The target is a bacterial protein containing the N-terminal domain of a PadR transcription regulator, and the sequence used may be only one domain. Its binding site spans a helical surface, the adjoining loops and nearby strands.

Target sequence: MAISKELIRGHTDTIILNILSQGDSYGYQVSKSIRLLSHQQYELNEATLYTAFRRLEKGGAIASYWGDETQGARRKYYKITTSGQQQLTTALQEWEFAKDVISQLITGNMHEGVSL

The binder is a nanobody with this starting sequence: EVQLLESGGGEVQPGGSLRLSCAASGFTSGIPFMSWYRQAPGKQREWVSTIRGGGITQYAESVKGRFTISRDNAKNTLYLQMSSLRAEDTAVYYCAAVVWHRSGGDPRRFLSEQYWGQGTLVTVKP

The predicted pose of the binder on its target:
């Protein structure tokens, strides 16, 4: 079963920042990490991923550098910046609050705990 | 060499219980994520449950309340306690492990890897 794209929309930047906060990585590995963290229930296509990388880099949340591989093409690595770490911290706090509110709105029962 | 070995599969009556084990060996670091997946005949492999650091557990909706995942870090062994079994739980159950490790000798960088066991068959009789 795969998560609805509508439900996960808007969280792409936070997901990427969380992954890069754990170590520098490159596009394919970030995509693979998302697939593995979601238990194969979400896969972020490459076009969407690189669009997000460009947005995050333009905003100063991540930076890039070329790797030092000696075989094959050199890879473009991404790292989280201090600004990106702050953005992630704020987003995680907002997420903790939001998931409680959303859960109550979707699954809460107005009659819970009331005998009629 | 890295190995995941499942055991504990077998035949069981509806409503019965079964406990699966997965012994992990050959890993050079801790295993942050361990999971159970299952594959019924003619279906794609599906996620069942995951346990990760701090004892945080997650379950597929289809098994929530009936299955309990646990882990013995000292033995590097993953468990799945299955109860209230139904015919639709009949499948080959696979253990999986996700690790992150440094690649290329640069401590700033990582690679993600997932490893799979060979599977153990669970059959819930009609």
């Amino acid at each position: 079963m795969a998560i609805s794209k509508e439900l996960i929309r808007g969280h792409t930047d936070t997901i990427i920042l969380n992954i890069l906060s754990q170590g520098d990585s490159y596009g394919y590995q970030v995509s693979k990490s998302i697939r593995l963290l979601s238990h194969q229930q979400y896969e972020l296509n490459e076009a969407t991923l690189y669009t997000a990388f460009r947005r995050l880099e333009k905003g100063g949340a991540i930076a890039s550098y070329w790797g030092d591989e000696t075989q094959g093409a050199r890879r473009k690595y991404y790292k989280i910046t201090t600004s990106g770490q702050q953005q992630l911290t704020t987003a995680l706090q907002e997420w903790e609050f939001a998931k409680d509110v959303i859960s109550q709105l979707i699954t809460g029962n107005m009659h819970e705990g009331v005998s009629l | 060499e890295v190995q995941l070995l499942e055991s504990g599969g077998g035949e069981v009556q509806p409503g019965g219980s079964l406990r699966l084990s997965c012994a992990a060996s050959g890993f050079t670091s801790g295993i942050p994520f361990m999971s159970w997946y299952r594959q019924a005949p003619g279906k794609q492999r599906e996620w069942v449950s995951t346990i990760r650091g701090g004892g945080i557990t997650q379950y597929a909706e289809s098994v929530k309340g009936r299955f309990t995942i646990s882990r013995d870090n000292a033995k590097n062994t993953l468990y799945l306690q299955m109860s209230s079994l139904r015919a639709e739980d009949t499948a080959v159950y696979y253990c999986a492990a996700v690790v992150w490790h440094r690649s290329g000798g640069d401590p700033r960088r990582f690679l993600s890897e997932q490893y799979w066991g060979q599977g153990t068959l669970v059959t819930v009789k009609p």

At one end of the site, target residues L36, L37, H39 and Q40 meet the nanobody's framework and its binding loops, CDR1, CDR2 and CDR3. From there, CDR3 extends past target K32 and Q29 to the Q22 to Y26 stretch, and to Y65, D68 and Y77. All structures here, and all verdicts on binding, are computed rather than measured. Each trial is built on and compared with the current lead, initially the starting design.

The first trial, E113V, is predicted to diminish binding sharply. In the current lead, CDR3 residue E113 forms a salt bridge with target K32. Valine has no charge to offer that lysine, which may explain the loss, although the variant cannot be placed on the target reliably enough to read its contacts.

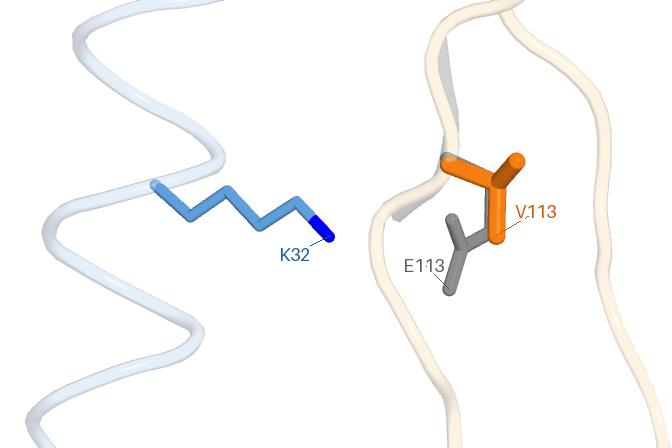
E113V is overlaid on the earlier pose beside target K32, with the old side chain gray, the new one orange and the target's residue blue. Dashes in these pictures mark polar contacts in a single prediction; the discussion ignores those that don't recur across predictions.

V98R brings a large predicted loss. V98, in CDR3, rests against target L36, a pairing of two hydrophobic side chains. No dependable pose emerges for the variant, but a long, charged arginine probably suits this nonpolar spot poorly.

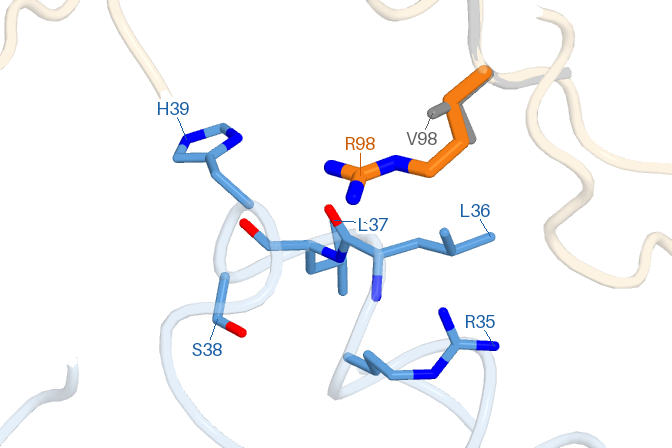
V98R is overlaid on the earlier pose near target L36, L37 and H39.

For R109M+F110V, both in CDR3, the predicted effect is negative. Binder R109 hydrogen-bonds to target Y65, pairs with the charge of D68 and lies against Y77, whereas methionine keeps only the Y77 contact. Binder F110 covers target Q22 through S25 and shares a backbone hydrogen bond with D24, while the smaller valine reaches just Q22 and G23. Packing on target Y26 and Q40 is also lost elsewhere. Either mutation could be responsible.

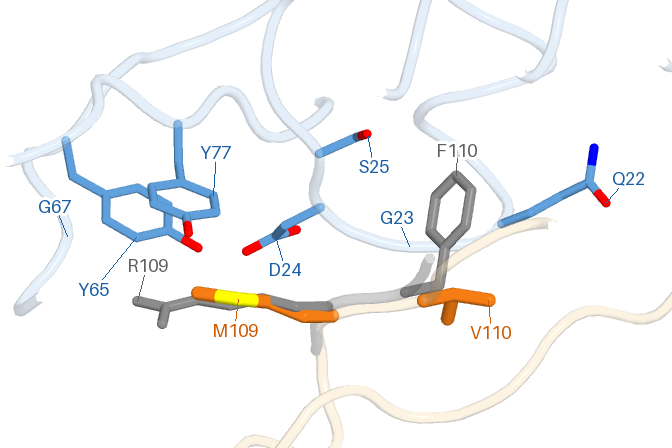
R109M+F110V is shown with target Q22 to S25, Y65 and Y77.

R109I+L111P is predicted to diminish binding greatly. Isoleucine cannot supply the polar contacts of binder R109. Proline replaces a CDR3 leucine that sits against target Y26 and Q29, and it also restricts the backbone, so it might distort the loop. Without a trustworthy pose, both explanations remain inferences.

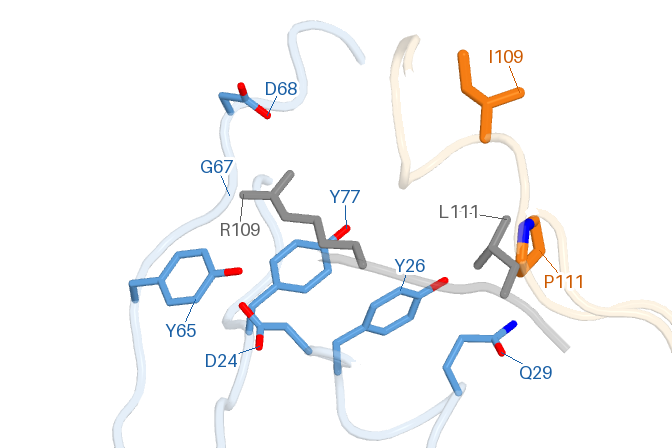
R109I+L111P is overlaid on the earlier pose among target Y26, Q29, Y65, D68 and Y77.

The trial of R109T+S112W gives a predicted loss. Threonine retains only the packing on target Y77. S112, in CDR3, hydrogen-bonds to target S33 and, through its backbone, to Q29 and K32. Tryptophan still bonds to Q29 and S33 and adds packing on K32, S33 and L36. Meanwhile, binder E113 loses its salt bridge, T50 its hydrogen bond to target H39, and W100 its contact with target Q22. The bulky ring may shift its neighbours, but its effect cannot be separated from that of removing the arginine.

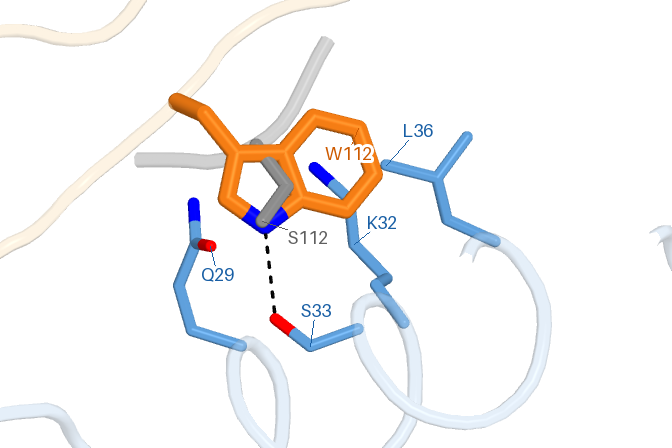
S112W is shown with target Q29, K32, S33 and L36.

R109K alone has a negative predicted effect. Lysine keeps the positive charge and lies against target Y65 and Y77, yet makes neither the hydrogen bond to Y65 nor the salt bridge to D68. Binder W100 also loses its packing on target Q22. Charge alone therefore seems insufficient: arginine's longer reach and flat, branched tip probably let it serve several partners at once.

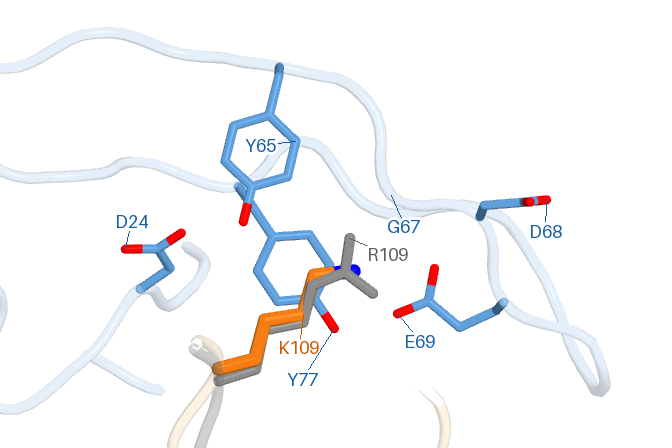
R109K is shown with target Y65, D68 and Y77.

Q114R is predicted to diminish binding. This CDR3 glutamine touches target L36 and hydrogen-bonds to target Q40. Arginine preserves only the L36 contact, and the binder's framework residue Y37 stops packing against Q40 too. A neutral amide, able to both donate and accept hydrogen bonds, appears to be the better partner.

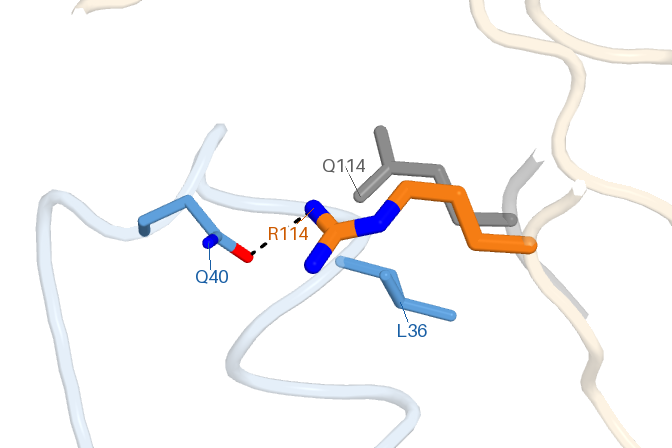
Q114R is shown beside target L36 and Q40.

With S35K+E113L, the predicted loss is large. Binder S35, in CDR1, only grazes target H39, and lysine might crowd that spot. Leucine, like valine before it, removes the charge that pairs with target K32, which could be enough by itself. The variant's placement is too uncertain to check either idea.

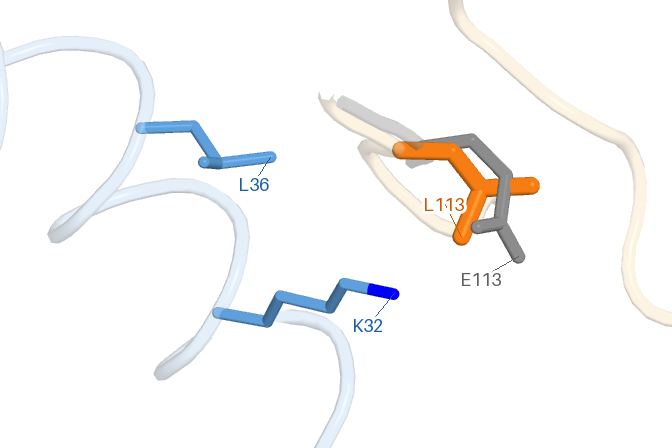
E113L is overlaid on the earlier pose near target K32 and L36.

Q58S+F110N yields a predicted loss. In CDR2, Q58 hydrogen-bonds to target H39, which the shorter serine hardly reaches. Asparagine at binder position 110 keeps the backbone bond to target D24 and adds a bond to the backbone of Q22, but gives up the ring's broad packing. Binder Y37 and Q114 also lose their contacts with target Q40, so the cost may be spread across the site.

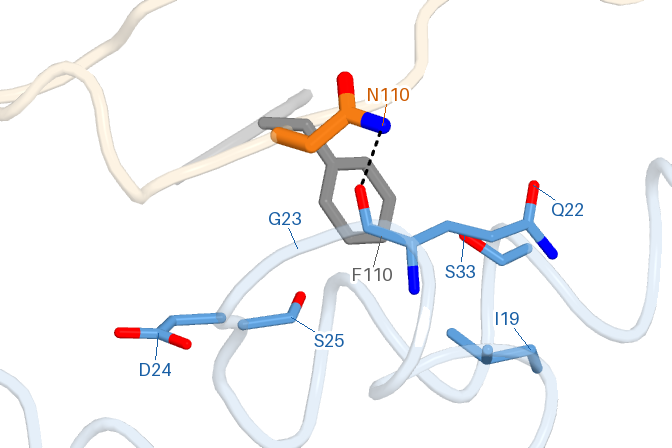
F110N is shown with target I19 and Q22 to S25.

L111E is predicted to boost binding. Glutamate preserves leucine's packing against target Y26 and Q29 while adding a hydrogen bond to Y26 and a salt bridge to target R75. Its carbon stem apparently does the leucine's job, and its charged tip engages polar groups that leucine cannot. This variant becomes the current lead.

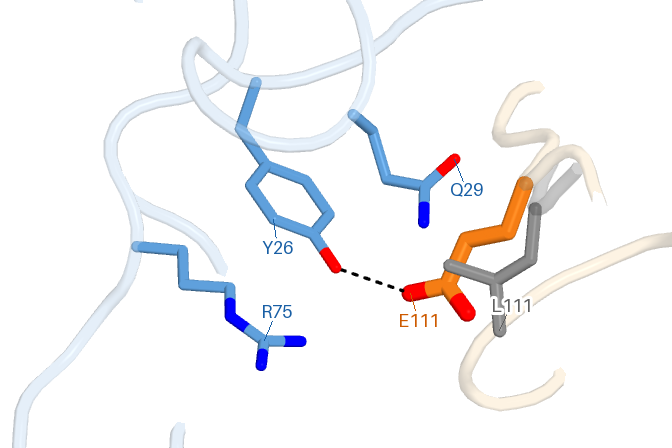
L111E is shown with target Y26, Q29 and R75.

For P32I+W100M, the predicted effect is positive. Neither proline nor isoleucine at CDR1 position 32 makes a lasting contact with the target. At CDR3 position 100, the current lead's tryptophan only brushes target Q22, as does methionine. The contacts do not explain this gain. Both mutations join L111E in the current lead.

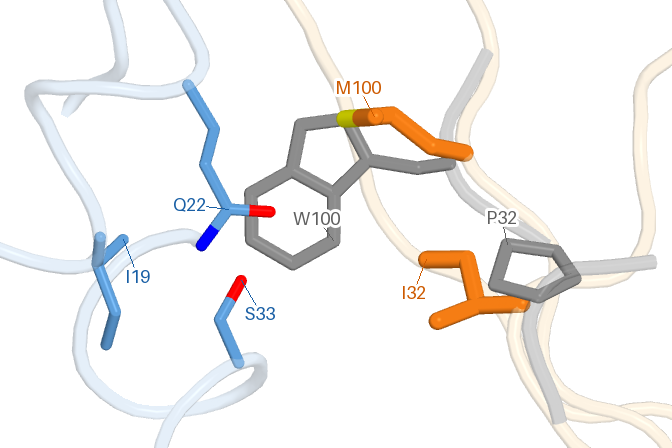
P32I+W100M is shown with target I19, Q22 and S33.

R109Y+S112G produces a steep predicted loss. Tyrosine cannot replace the arginine's salt bridge to target D68. Glycine removes the serine hydroxyl, which in the current lead bonds to target Q29 and S33, and it may loosen the loop. These are inferences, since the modelled pose is unreliable.

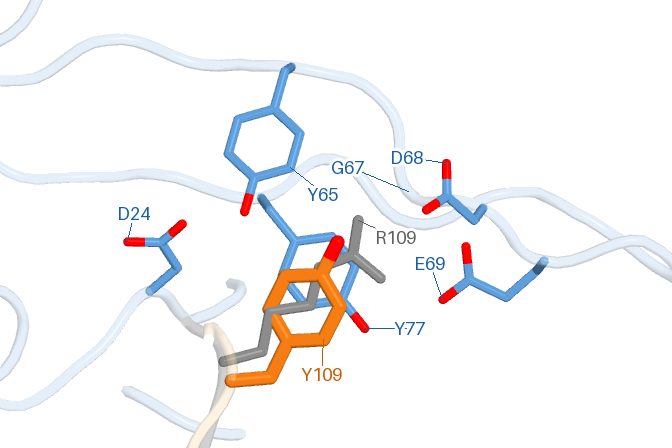
R109Y is shown with target Y65, D68 and Y77.

F110M+S112G has a strongly negative predicted effect. The backbone hydrogen bonds to target D24, Q29 and K32 all survive. However, methionine packs only against target G23, where phenylalanine covers I19 and Q22 through S25. The serine's side-chain bonds disappear, as does the hydrogen bond from binder E111 to target Y26. Backbone pairing seems to need side-chain support, though each mutation's share is unknown.

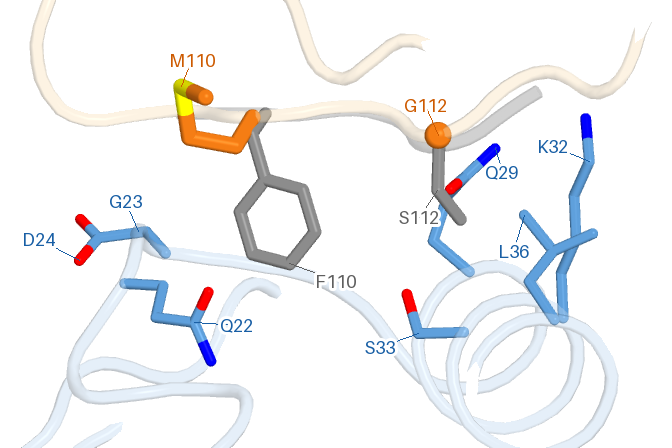
F110M+S112G is shown with target Q22 to D24, Q29, K32 and S33.

I31V+S112L brings a predicted gain. CDR1 position 31 has no stable target contact before or after. Leucine at binder position 112 keeps the backbone bond to target Q29 and trades serine's other hydrogen bonds for packing against target S33 and L37. A medium-sized hydrophobic side chain plausibly suits this helical surface, although neither mutation is tested alone. Both enter the current lead.

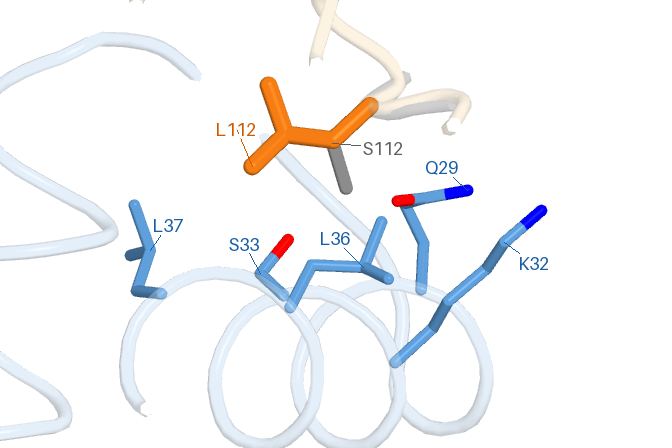
S112L is shown with target Q29, K32, S33, L36 and L37.

Q58N+V98K is predicted to diminish binding severely. Asparagine is one carbon shorter than glutamine and may fall short of target H39. Lysine puts a charge where valine meets target L36, echoing V98R. No convincing pose is available to show what either new residue does, and the current lead stands.

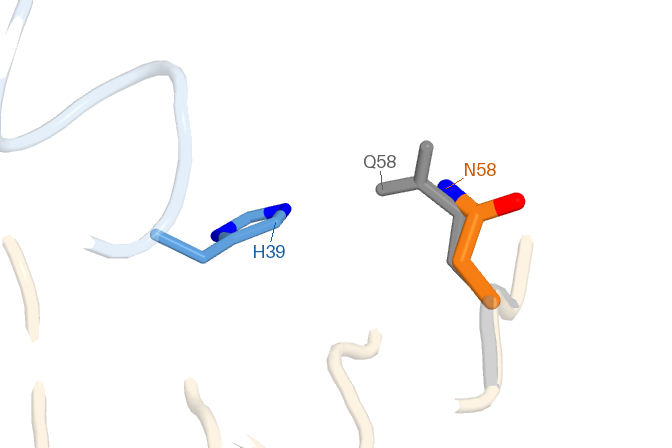
Q58N is overlaid on the earlier pose beside target H39.

The best design overall carries I31V+P32I+W100M+L111E+S112L, with a large predicted gain over the start and a confidently modelled interface.

Final sequence: EVQLLESGGGEVQPGGSLRLSCAASGFTSGVIFMSWYRQAPGKQREWVSTIRGGGITQYAESVKGRFTISRDNAKNTLYLQMSSLRAEDTAVYYCAAVVMHRSGGDPRRFELEQYWGQGTLVTVKP

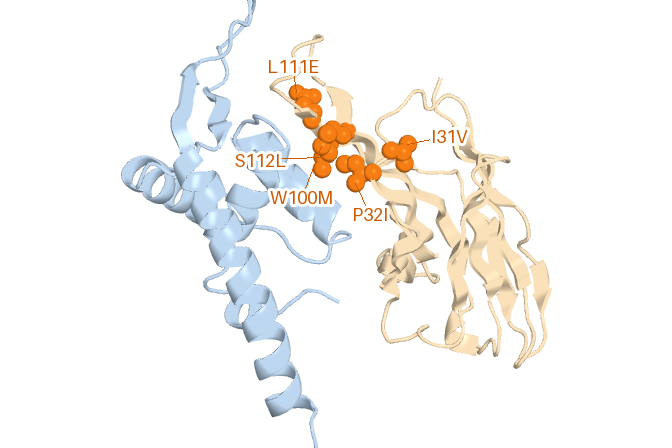
The final complex is shown with the target pale blue, the binder pale orange and the side chains that differ from the start as orange spheres.

Against this target, the predictions favor an interface carried mainly by binder positions 109 to 114. They prefer arginine at 109 for target Y65, D68 and Y77, and phenylalanine at 110 to cover target I19 and Q22 through S25. Glutamate suits both 111, facing target Y26 and R75, and 113, facing target K32. Leucine at 112 fits against target S33 and L37, though its support comes from a paired mutation, and glutamine at 114 serves target Q40. Around this core, the best design keeps a small hydrophobic V98 against target L36 and surrounds target H39 with binder F33, W47, T50 and Q58.

The predictions argue against a positive charge at binder position 98 or 114, a hydrophobic residue at 113, and replacing R109, even with lysine. On the less direct evidence of paired mutations, they also discourage removing the ring at 110, shortening Q58, and placing lysine at 35, proline at 111 or glycine at 112.